# Side-chain substitutions in an antibody against PhnA

The antibody Fv studied here covers a surface of the bacterial PhnA protein made of exposed strands, an acidic loop, and a loop mixing lysines with hydrophobic residues. All structures and outcomes come from computation, not laboratory measurement.

Target sequence: MEINDANGTQINIGDTVHLIKDLNVKGMSKGLKRGTKFVVRDLTKDDEAVEVKLGKSTIGLKPEYVKVG

Starting antibody: VH: QVQLVESGGGVVQPGRSLRLSCAASGFTVSSFYMHWVRQAPGKGLEWVAVMVYDSGETDYVDSVKGRFTISRDNSKNTLYLQMNRLRAEDTAVYYCARAGIIPGSKDNGDYNYIRIVWGQGTTVTVSS VL: DIQMTQSPSSLSASVGDRVTITCRASQGISYNLGWYQQKPGKAPKRLIYAVSNLNSGVPSRFSGSGSGTEFTLTISSVQPEDFVTYYCLQENLRSFTFGGGTKVEIK

Computed backbone of the complex, before any changes:
């Protein structure tokens, strides 16, 4: 199954993506800012999430909240 | 590809011990909340234990405290459940589960939600 | 501790019926309420996350609603494959609290 970014561009493991929205993360006072870049570590087939590292944890990003680049 | 594969189930007598393994692939076990959940035959699902990412802090359902120990081996990317002094009521299918967060955007009115990935389970039977 | 009370524990329905399953939390919970389907011998499969959002690939006949302490799963027109067991789940990173389950049986 293909997972696409907010523009319809296919996301692959190893790609750099950036946030197109500010995100609220429980336990982070400032959250994650639009423009923050991540390297895609994994993709989940069943619920279309992009897994990235955040400090010592791994979080999932909704594909519609990122762009490749 | 994310996978969780449980093993180590079997038939044991009451009072004995058993160690379950959950081999993880496609992700690092220490970067997620890792859980054990069980389901007795014909019964509902019951949460058993958690290990927190990185710190390894643990918690348990009251019925297993002092008897069960959740642990992980990061070099093997494997979660364990050591079950001591087993009782008949511990008979169940045991599932390994991974919990992670998917953040929402305030602009869209989205909430953070929890994504859970389940293994296929391993069966433990405690009987004479 | 939060308790989830799911009702009914079982129900009988015919193909095409509307089915409603309810979960009540002992105290207010956030939007971390999921609905799961479980076929015999298989791990639970998520249908709905965050109260009302359908998981990818889940038929549109399933819907979720509710807030605070009361939450509902509705199957608008039950199909033959839907005669299985359903659970609500309060999804917390540090623990899971399940409803007691609802077995949907063919009449």
């Amino acid at each position: 199954m293909e997972i696409n970014d907010a523009n319809g561009t296919q996301i692959n493991i190893g790609d750099t993506v950036h946030l197109i929205k500010d995100l609220n993360v429980k336990g982070m006072s400032k959250g994650l800012k639009r423009g923050t870049k991540f390297v895609v570590r994994d993709l989940t087939k069943d619920d279309e999430a992009v897994e990235v590292k955040l400090g010592k944890s791994t979080i999932g990003l909704k594909p519609e909240y990122v762009k490749v680049g | 590809q994310v996978q969780l594969v449980e093993s180590g189930g079997g038939v044991v007598q009451p009072g004995r011990s058993l160690r379950l393994s959950c081999a993880a692939s496609g992700f690092t076990v220490s970067s997620f909340y890792m859980h054990w959940v069980r389901q007795a035959p014909g019964k509902g699902l019951e949460w058993v234990a958690v290990m927190v990412y990185d710190s390894g802090e643990t918690d348990y359902v009251d019925s297993v405290k002092g008897r069960f120990t959740i642990s992980r081996d990061n070099s093997k990317n494997t979660l364990y459940l050591q079950m001591n002094r087993l009782r008949a009521e511990d008979t169940a299918v045991y599932y390994c589960a991974r919990a992670g967060i998917i953040p929402g955007s305030k602009d869209n009115g989205d909430y953070n939600y929890i994504r859970i990935v389940w293994g296929q389970g391993t069966t433990v039977t405690v009987s004479s | 501790d939060i308790q989830m009370t799911q009702s009914p524990s079982s129900l009988s329905a015919s193909v095409g019926d509307r089915v409603t399953i309810t979960c009540r939390a002992s105290q207010g919970i956030s939007y971390n309420l999921g609905w799961y389907q479980q076929k015999p011998g298989k791990a639970p499969k998520r249908l709905i996350y965050a109260v009302s959002n359908l998981n990818s690939g889940v038929p549109s006949r399933f819907s979720g609603s509710g807030s605070g302490t009361e939450f509902t799963l509705t199957i608008s027109s039950v199909q033959p494959e839907d005669f299985v067991t359903y659970y609500c789940l309060q999804e917390n990173l540090r623990s899971f609290t399940f409803g007691g389950g609802t077995k949907v049986e063919i009449k």

Antibody residues are marked HC (heavy chain) or LC (light chain) and numbered sequentially along each chain. Unmarked residues belong to PhnA.

## Round 1: HC Asp54Tyr + HC Asn108Gly

This pair is computed to be strongly unfavorable against the starting design. Originally, HC Asp54 forms a salt bridge with Lys56, while HC Asn108 lies against Lys21 and hydrogen-bonds to Tyr65. Removing both the charge and the amide may be costly, but the variant cannot be placed reliably.

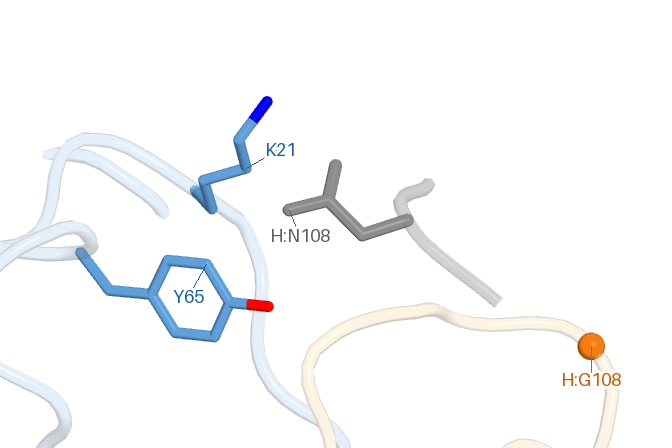
HC Asn108Gly is overlaid on the earlier pose near Lys21 and Tyr65, with the old residue gray, the new orange and the target blue. Throughout, dashed lines are the polar contacts of just the one model drawn; the discussion ignores those that don't recur across predictions.

## Round 2: HC Asn112Arg + HC Arg115Leu

The variant ranks far lower than the start. HC Asn112 only grazes the Asn24–Lys26 stretch, whereas HC Arg115 forms salt bridges with Asp47 and Glu51. Leucine cannot pair with these acids, a plausible cause, although no dependable complex emerges.

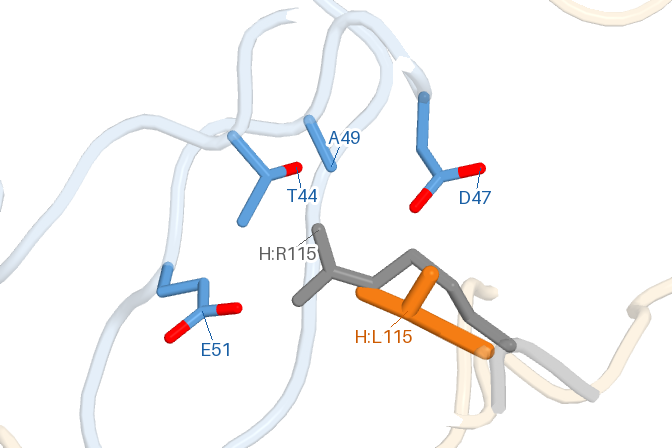
HC Arg115Leu is shown with Thr44, Asp47, Ala49 and Glu51.

## Round 3: HC Ser105Met + HC Asn112Tyr

The predicted effect is negative. HC Met105 gives up serine's hydrogen bond to the Asp22 backbone and rests against Lys21 and Tyr65, while HC Tyr112 hydrogen-bonds to Lys26. Losses nearby may outweigh the gains: HC Ile101 leaves Ile59, and HC Asn108 leaves Tyr65.

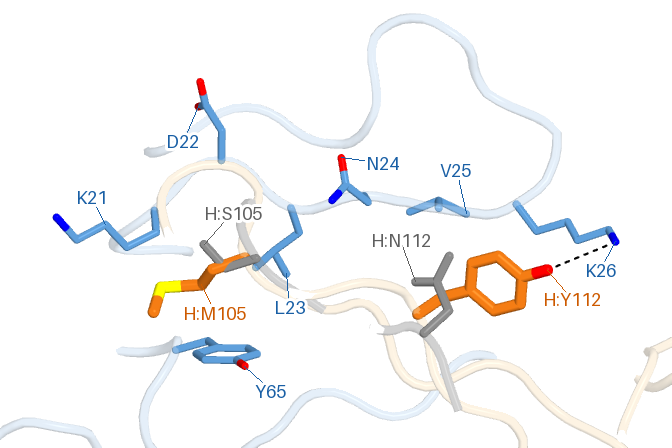
HC Ser105Met + HC Asn112Tyr appear with Lys21, Asp22, Lys26 and Tyr65.

## Round 4: HC Lys106Tyr + HC Asn112Ile

These substitutions are predicted to be severely damaging. Both original residues merely brush the loop around Asn24, and the variant has no trustworthy pose, so the contacts do not explain the drop.

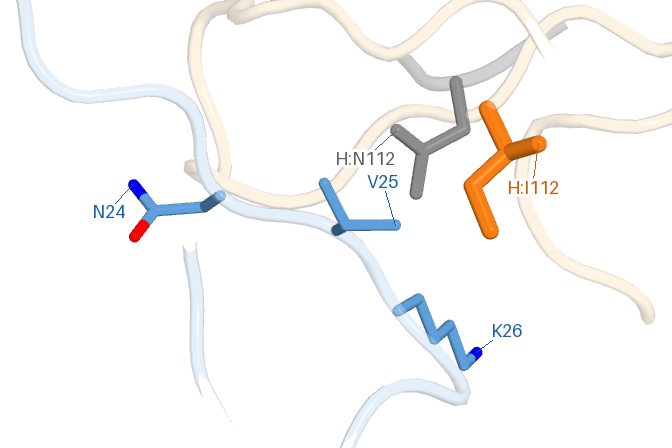
HC Asn112Ile is shown with Asn24, Val25 and Lys26.

## Round 5: HC Tyr53Met + HC Pro103Gly

The predicted effect is strongly negative. HC Tyr53 originally lies against Lys56 and Ser57, and HC Pro103 against Leu23 and Val25. Exchanging two rings for flexible residues may loosen the fit, though the new arrangement is uncertain.

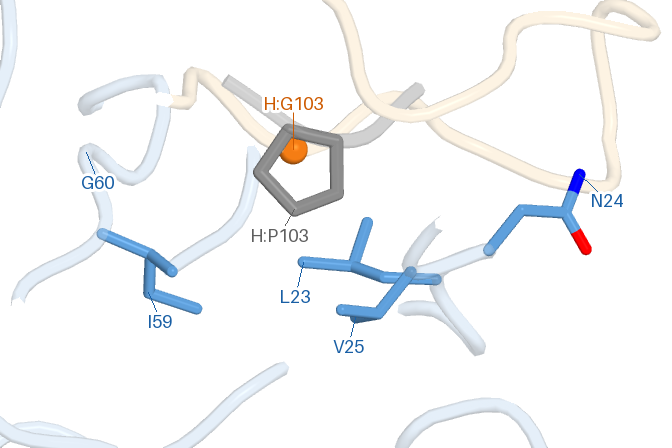
HC Pro103Gly appears with Leu23, Val25 and Ile59.

## Round 6: HC Gly100Thr + HC Gly104Ser

This pair is computed to be favorable and becomes the current lead. HC Gly100 has no lasting contact, but threonine reaches Ile59. HC Ser104 keeps glycine's backbone hydrogen bond with Asn24. Added packing or a stiffer CDR-H3 may offset the loss of hydrogen bonds from the HC Ser31 side chain to Thr58 and from HC Ser105 to Asp22. Neither substitution is tested alone.

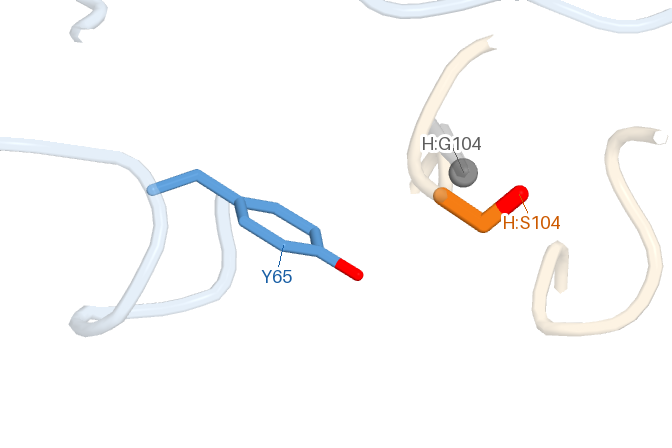
HC Gly104Ser is shown with Tyr65.

## Round 7: HC Ser55Gly + HC Pro103Leu

The pair is predicted to be tolerated, ranking about level with the current lead, which stays. HC position 55 makes no steady contact either way. HC Leu103 keeps Val25, trades Leu23 for Leu61, and adds backbone hydrogen bonds with Gly60 and Lys62. Losses elsewhere, including the backbone bond between LC Ser56 and Asp46, may cancel these gains.

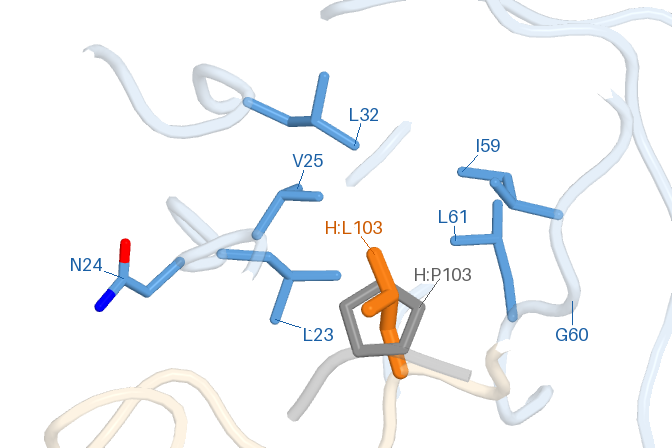
HC Pro103Leu appears with Leu23, Val25, Gly60 and Leu61.

## Round 8: HC Tyr53His + HC Pro103Leu

This variant ranks lower than the current lead. HC Leu103 leaves Leu23 and nestles among Val25, Leu32, Ile59 and Leu61. The smaller HC His53 keeps Ser57 but loses Lys56. Since the leucine is tolerated in round 7, suspicion falls on the histidine.

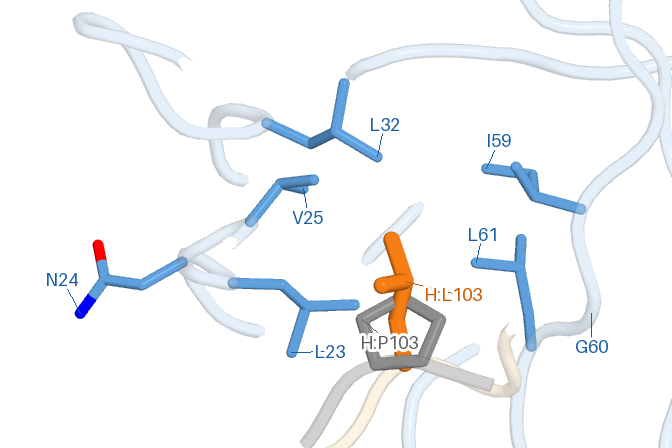
HC Pro103Leu is shown with Val25, Leu32, Ile59 and Leu61.

## Round 9: HC Phe32Lys + LC Ser56Gly

The combination is computed to be highly unfavorable. HC Lys32 retains phenylalanine's contact with Thr58 and adds a salt bridge to Glu51. LC Gly56 keeps its backbone bond with Asp46 but loses serine's packing there. The new bridge may not repay the cost of stripping water from lysine and removing an aromatic ring.

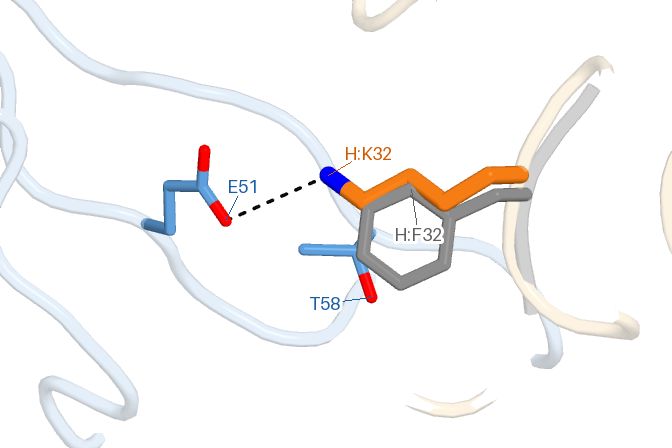
HC Phe32Lys appears with Glu51 and Thr58.

## Round 10: HC Ile101Ala + HC Tyr113Asn

The predicted effect is roughly neutral, and the current lead stands. HC Ala101 loses isoleucine's contacts with Val25 and Ile59 but preserves the backbone bond to Gly60. HC Asn113 gives up tyrosine's hold on Asp47. New packing by HC Pro103 and HC Lys106 may compensate.

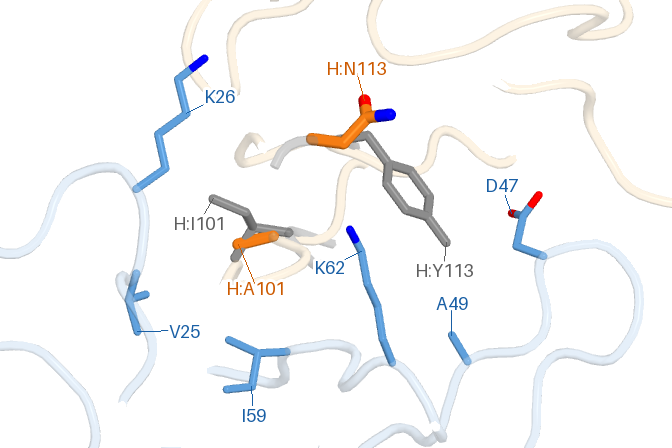
HC Ile101Ala + HC Tyr113Asn are shown with Val25, Asp47, Ile59 and Lys62.

## Round 11: HC Ser105Met + HC Asn112Asp

These substitutions are predicted to be advantageous, and both join the current lead. HC Met105 keeps the backbone hydrogen bond to Tyr65 and adds packing against that residue and Lys21. Methionine's flexible, nonpolar chain suits an aromatic ring and a lysine's hydrocarbon stem.

HC Asp112, like asparagine, only skims the target, but its charge may complement Lys26. The same methionine fares worse alongside HC Tyr112 in round 3, suggesting that the partner matters, although the parent designs also differ.

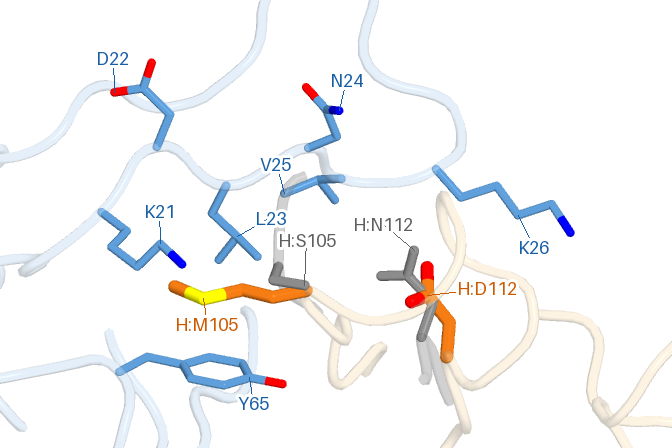
HC Ser105Met + HC Asn112Asp appear with Lys21, Lys26 and Tyr65.

## Round 12: HC Pro103Leu + HC Tyr111Phe

The design ranks lower than the new lead. HC Leu103 keeps proline's contacts, reaches Leu61 and Tyr65, and adds backbone bonds to Gly60 and Lys62. HC Phe111 brushes Tyr65, where the original residue has no steady contact. The cost may lie at the acidic loop, where LC Tyr49, LC Asn55 and LC Ser56 all lose interactions.

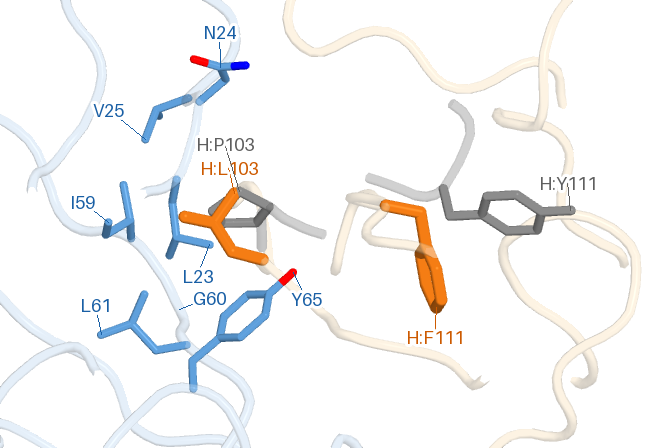
HC Pro103Leu + HC Tyr111Phe are shown with Leu23, Val25, Leu61 and Tyr65.

## Round 13: HC Pro103Leu + HC Asp110Pro

This pairing is computed to be unfavorable. HC Leu103 again adds Leu61 and the backbone bonds. HC Asp110 has no stable contact in the current lead, and proline only grazes Asn24. LC Tyr49 leaves Asp47 and LC Asn55 loses its bond to Asp46, suggesting that a closer CDR-H3 fit comes at the light chain's expense.

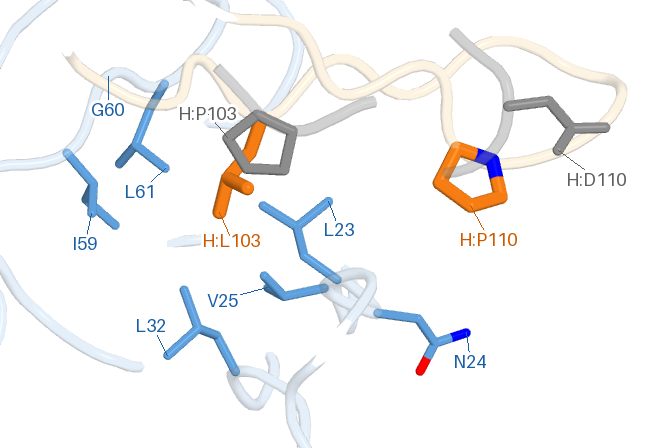
HC Pro103Leu + HC Asp110Pro appear with Leu23, Asn24, Val25 and Leu61.

## Round 14: HC Ser31Gly + LC Tyr49Asn

Here the predicted effect is negative. HC Gly31 keeps the backbone bond with Thr58 but loses serine's contact with Ser57. LC Asn49 no longer reaches Asp47 as tyrosine does. Both residues shrink, so reduced packing is a likely explanation.

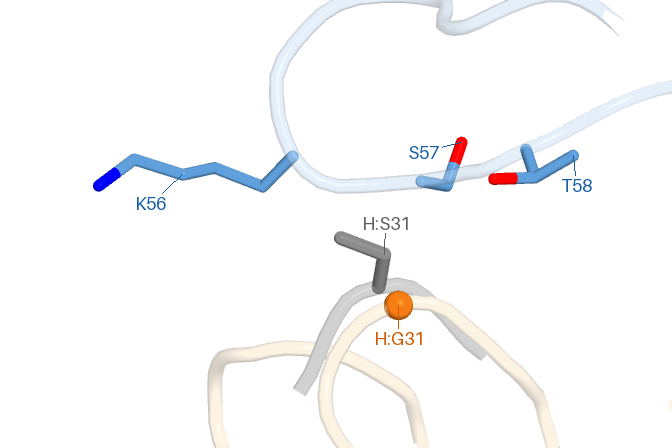
HC Ser31Gly is shown with Lys56, Ser57 and Thr58.

## Round 15: HC Ser31Tyr + LC Asn55Arg

The variant ranks far lower than the current lead. HC Tyr31 keeps serine's contacts and adds a hydrogen bond to Lys53, while LC Arg55 replaces a hydrogen bond to Asp46 with a salt bridge. However, HC Thr100 leaves Ile59 and HC Tyr113 leaves Asp47. The bulkier residues may shift the interface, though the contacts do not fully explain so large a drop.

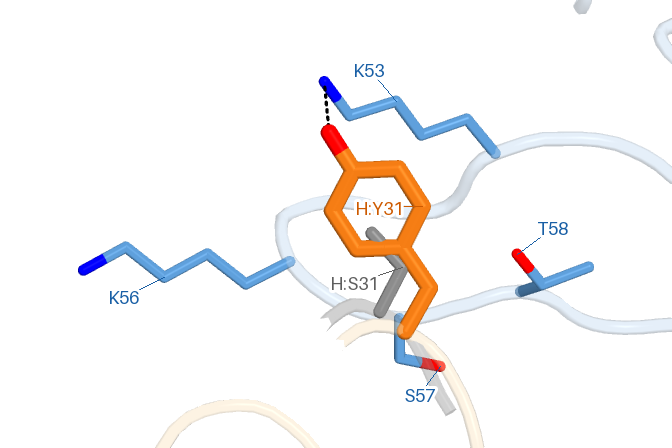
HC Ser31Tyr appears with Lys53, Ser57 and Thr58.

## The resulting design

The best design carries HC Gly100Thr + HC Gly104Ser + HC Ser105Met + HC Asn112Asp, all in CDR-H3. It ranks far higher than the start, and its interface is predicted with confidence.

Final sequence: VH: QVQLVESGGGVVQPGRSLRLSCAASGFTVSSFYMHWVRQAPGKGLEWVAVMVYDSGETDYVDSVKGRFTISRDNSKNTLYLQMNRLRAEDTAVYYCARATIIPSMKDNGDYDYIRIVWGQGTTVTVSS VL: DIQMTQSPSSLSASVGDRVTITCRASQGISYNLGWYQQKPGKAPKRLIYAVSNLNSGVPSRFSGSGSGTEFTLTISSVQPEDFVTYYCLQENLRSFTFGGGTKVEIK

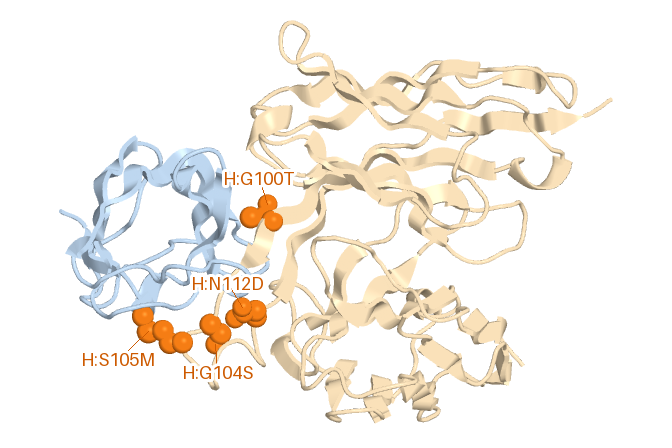
The whole final complex shows PhnA in pale blue and the antibody in pale orange, with substituted side chains as orange spheres.

## What PhnA wants from a binder

The predictions favor backbone pairing of HC Ser31 with Thr58 and HC Ile101 with Gly60, flanked by aromatic HC Phe32 and HC Tyr53. Nonpolar contact comes from HC Thr100 on Ile59, HC Ile102 on Gly60 and Lys62, HC Pro103 on Leu23 and Val25, and HC Met105 on Lys21 and Tyr65.

They also favor complementary charges: acidic HC Asp54 and HC Asp112 near Lys56 and Lys26, and HC Arg98, HC Arg115 and LC Arg46 facing the patch of Asp46, Asp47 and Glu51. Neutral, polar LC Tyr49, LC Asn55 and LC Ser56 complete the cover of the acidic loop.

Because substitutions come in pairs, the warnings are tentative. The predictions disfavor removing the charge of HC Asp54 or HC Arg115, placing glycine at HC position 103, and adding bulk at HC positions 31 and 112 or LC position 55. Extra contacts alone are a poor guide, especially when they loosen the modelled grip on the acidic loop.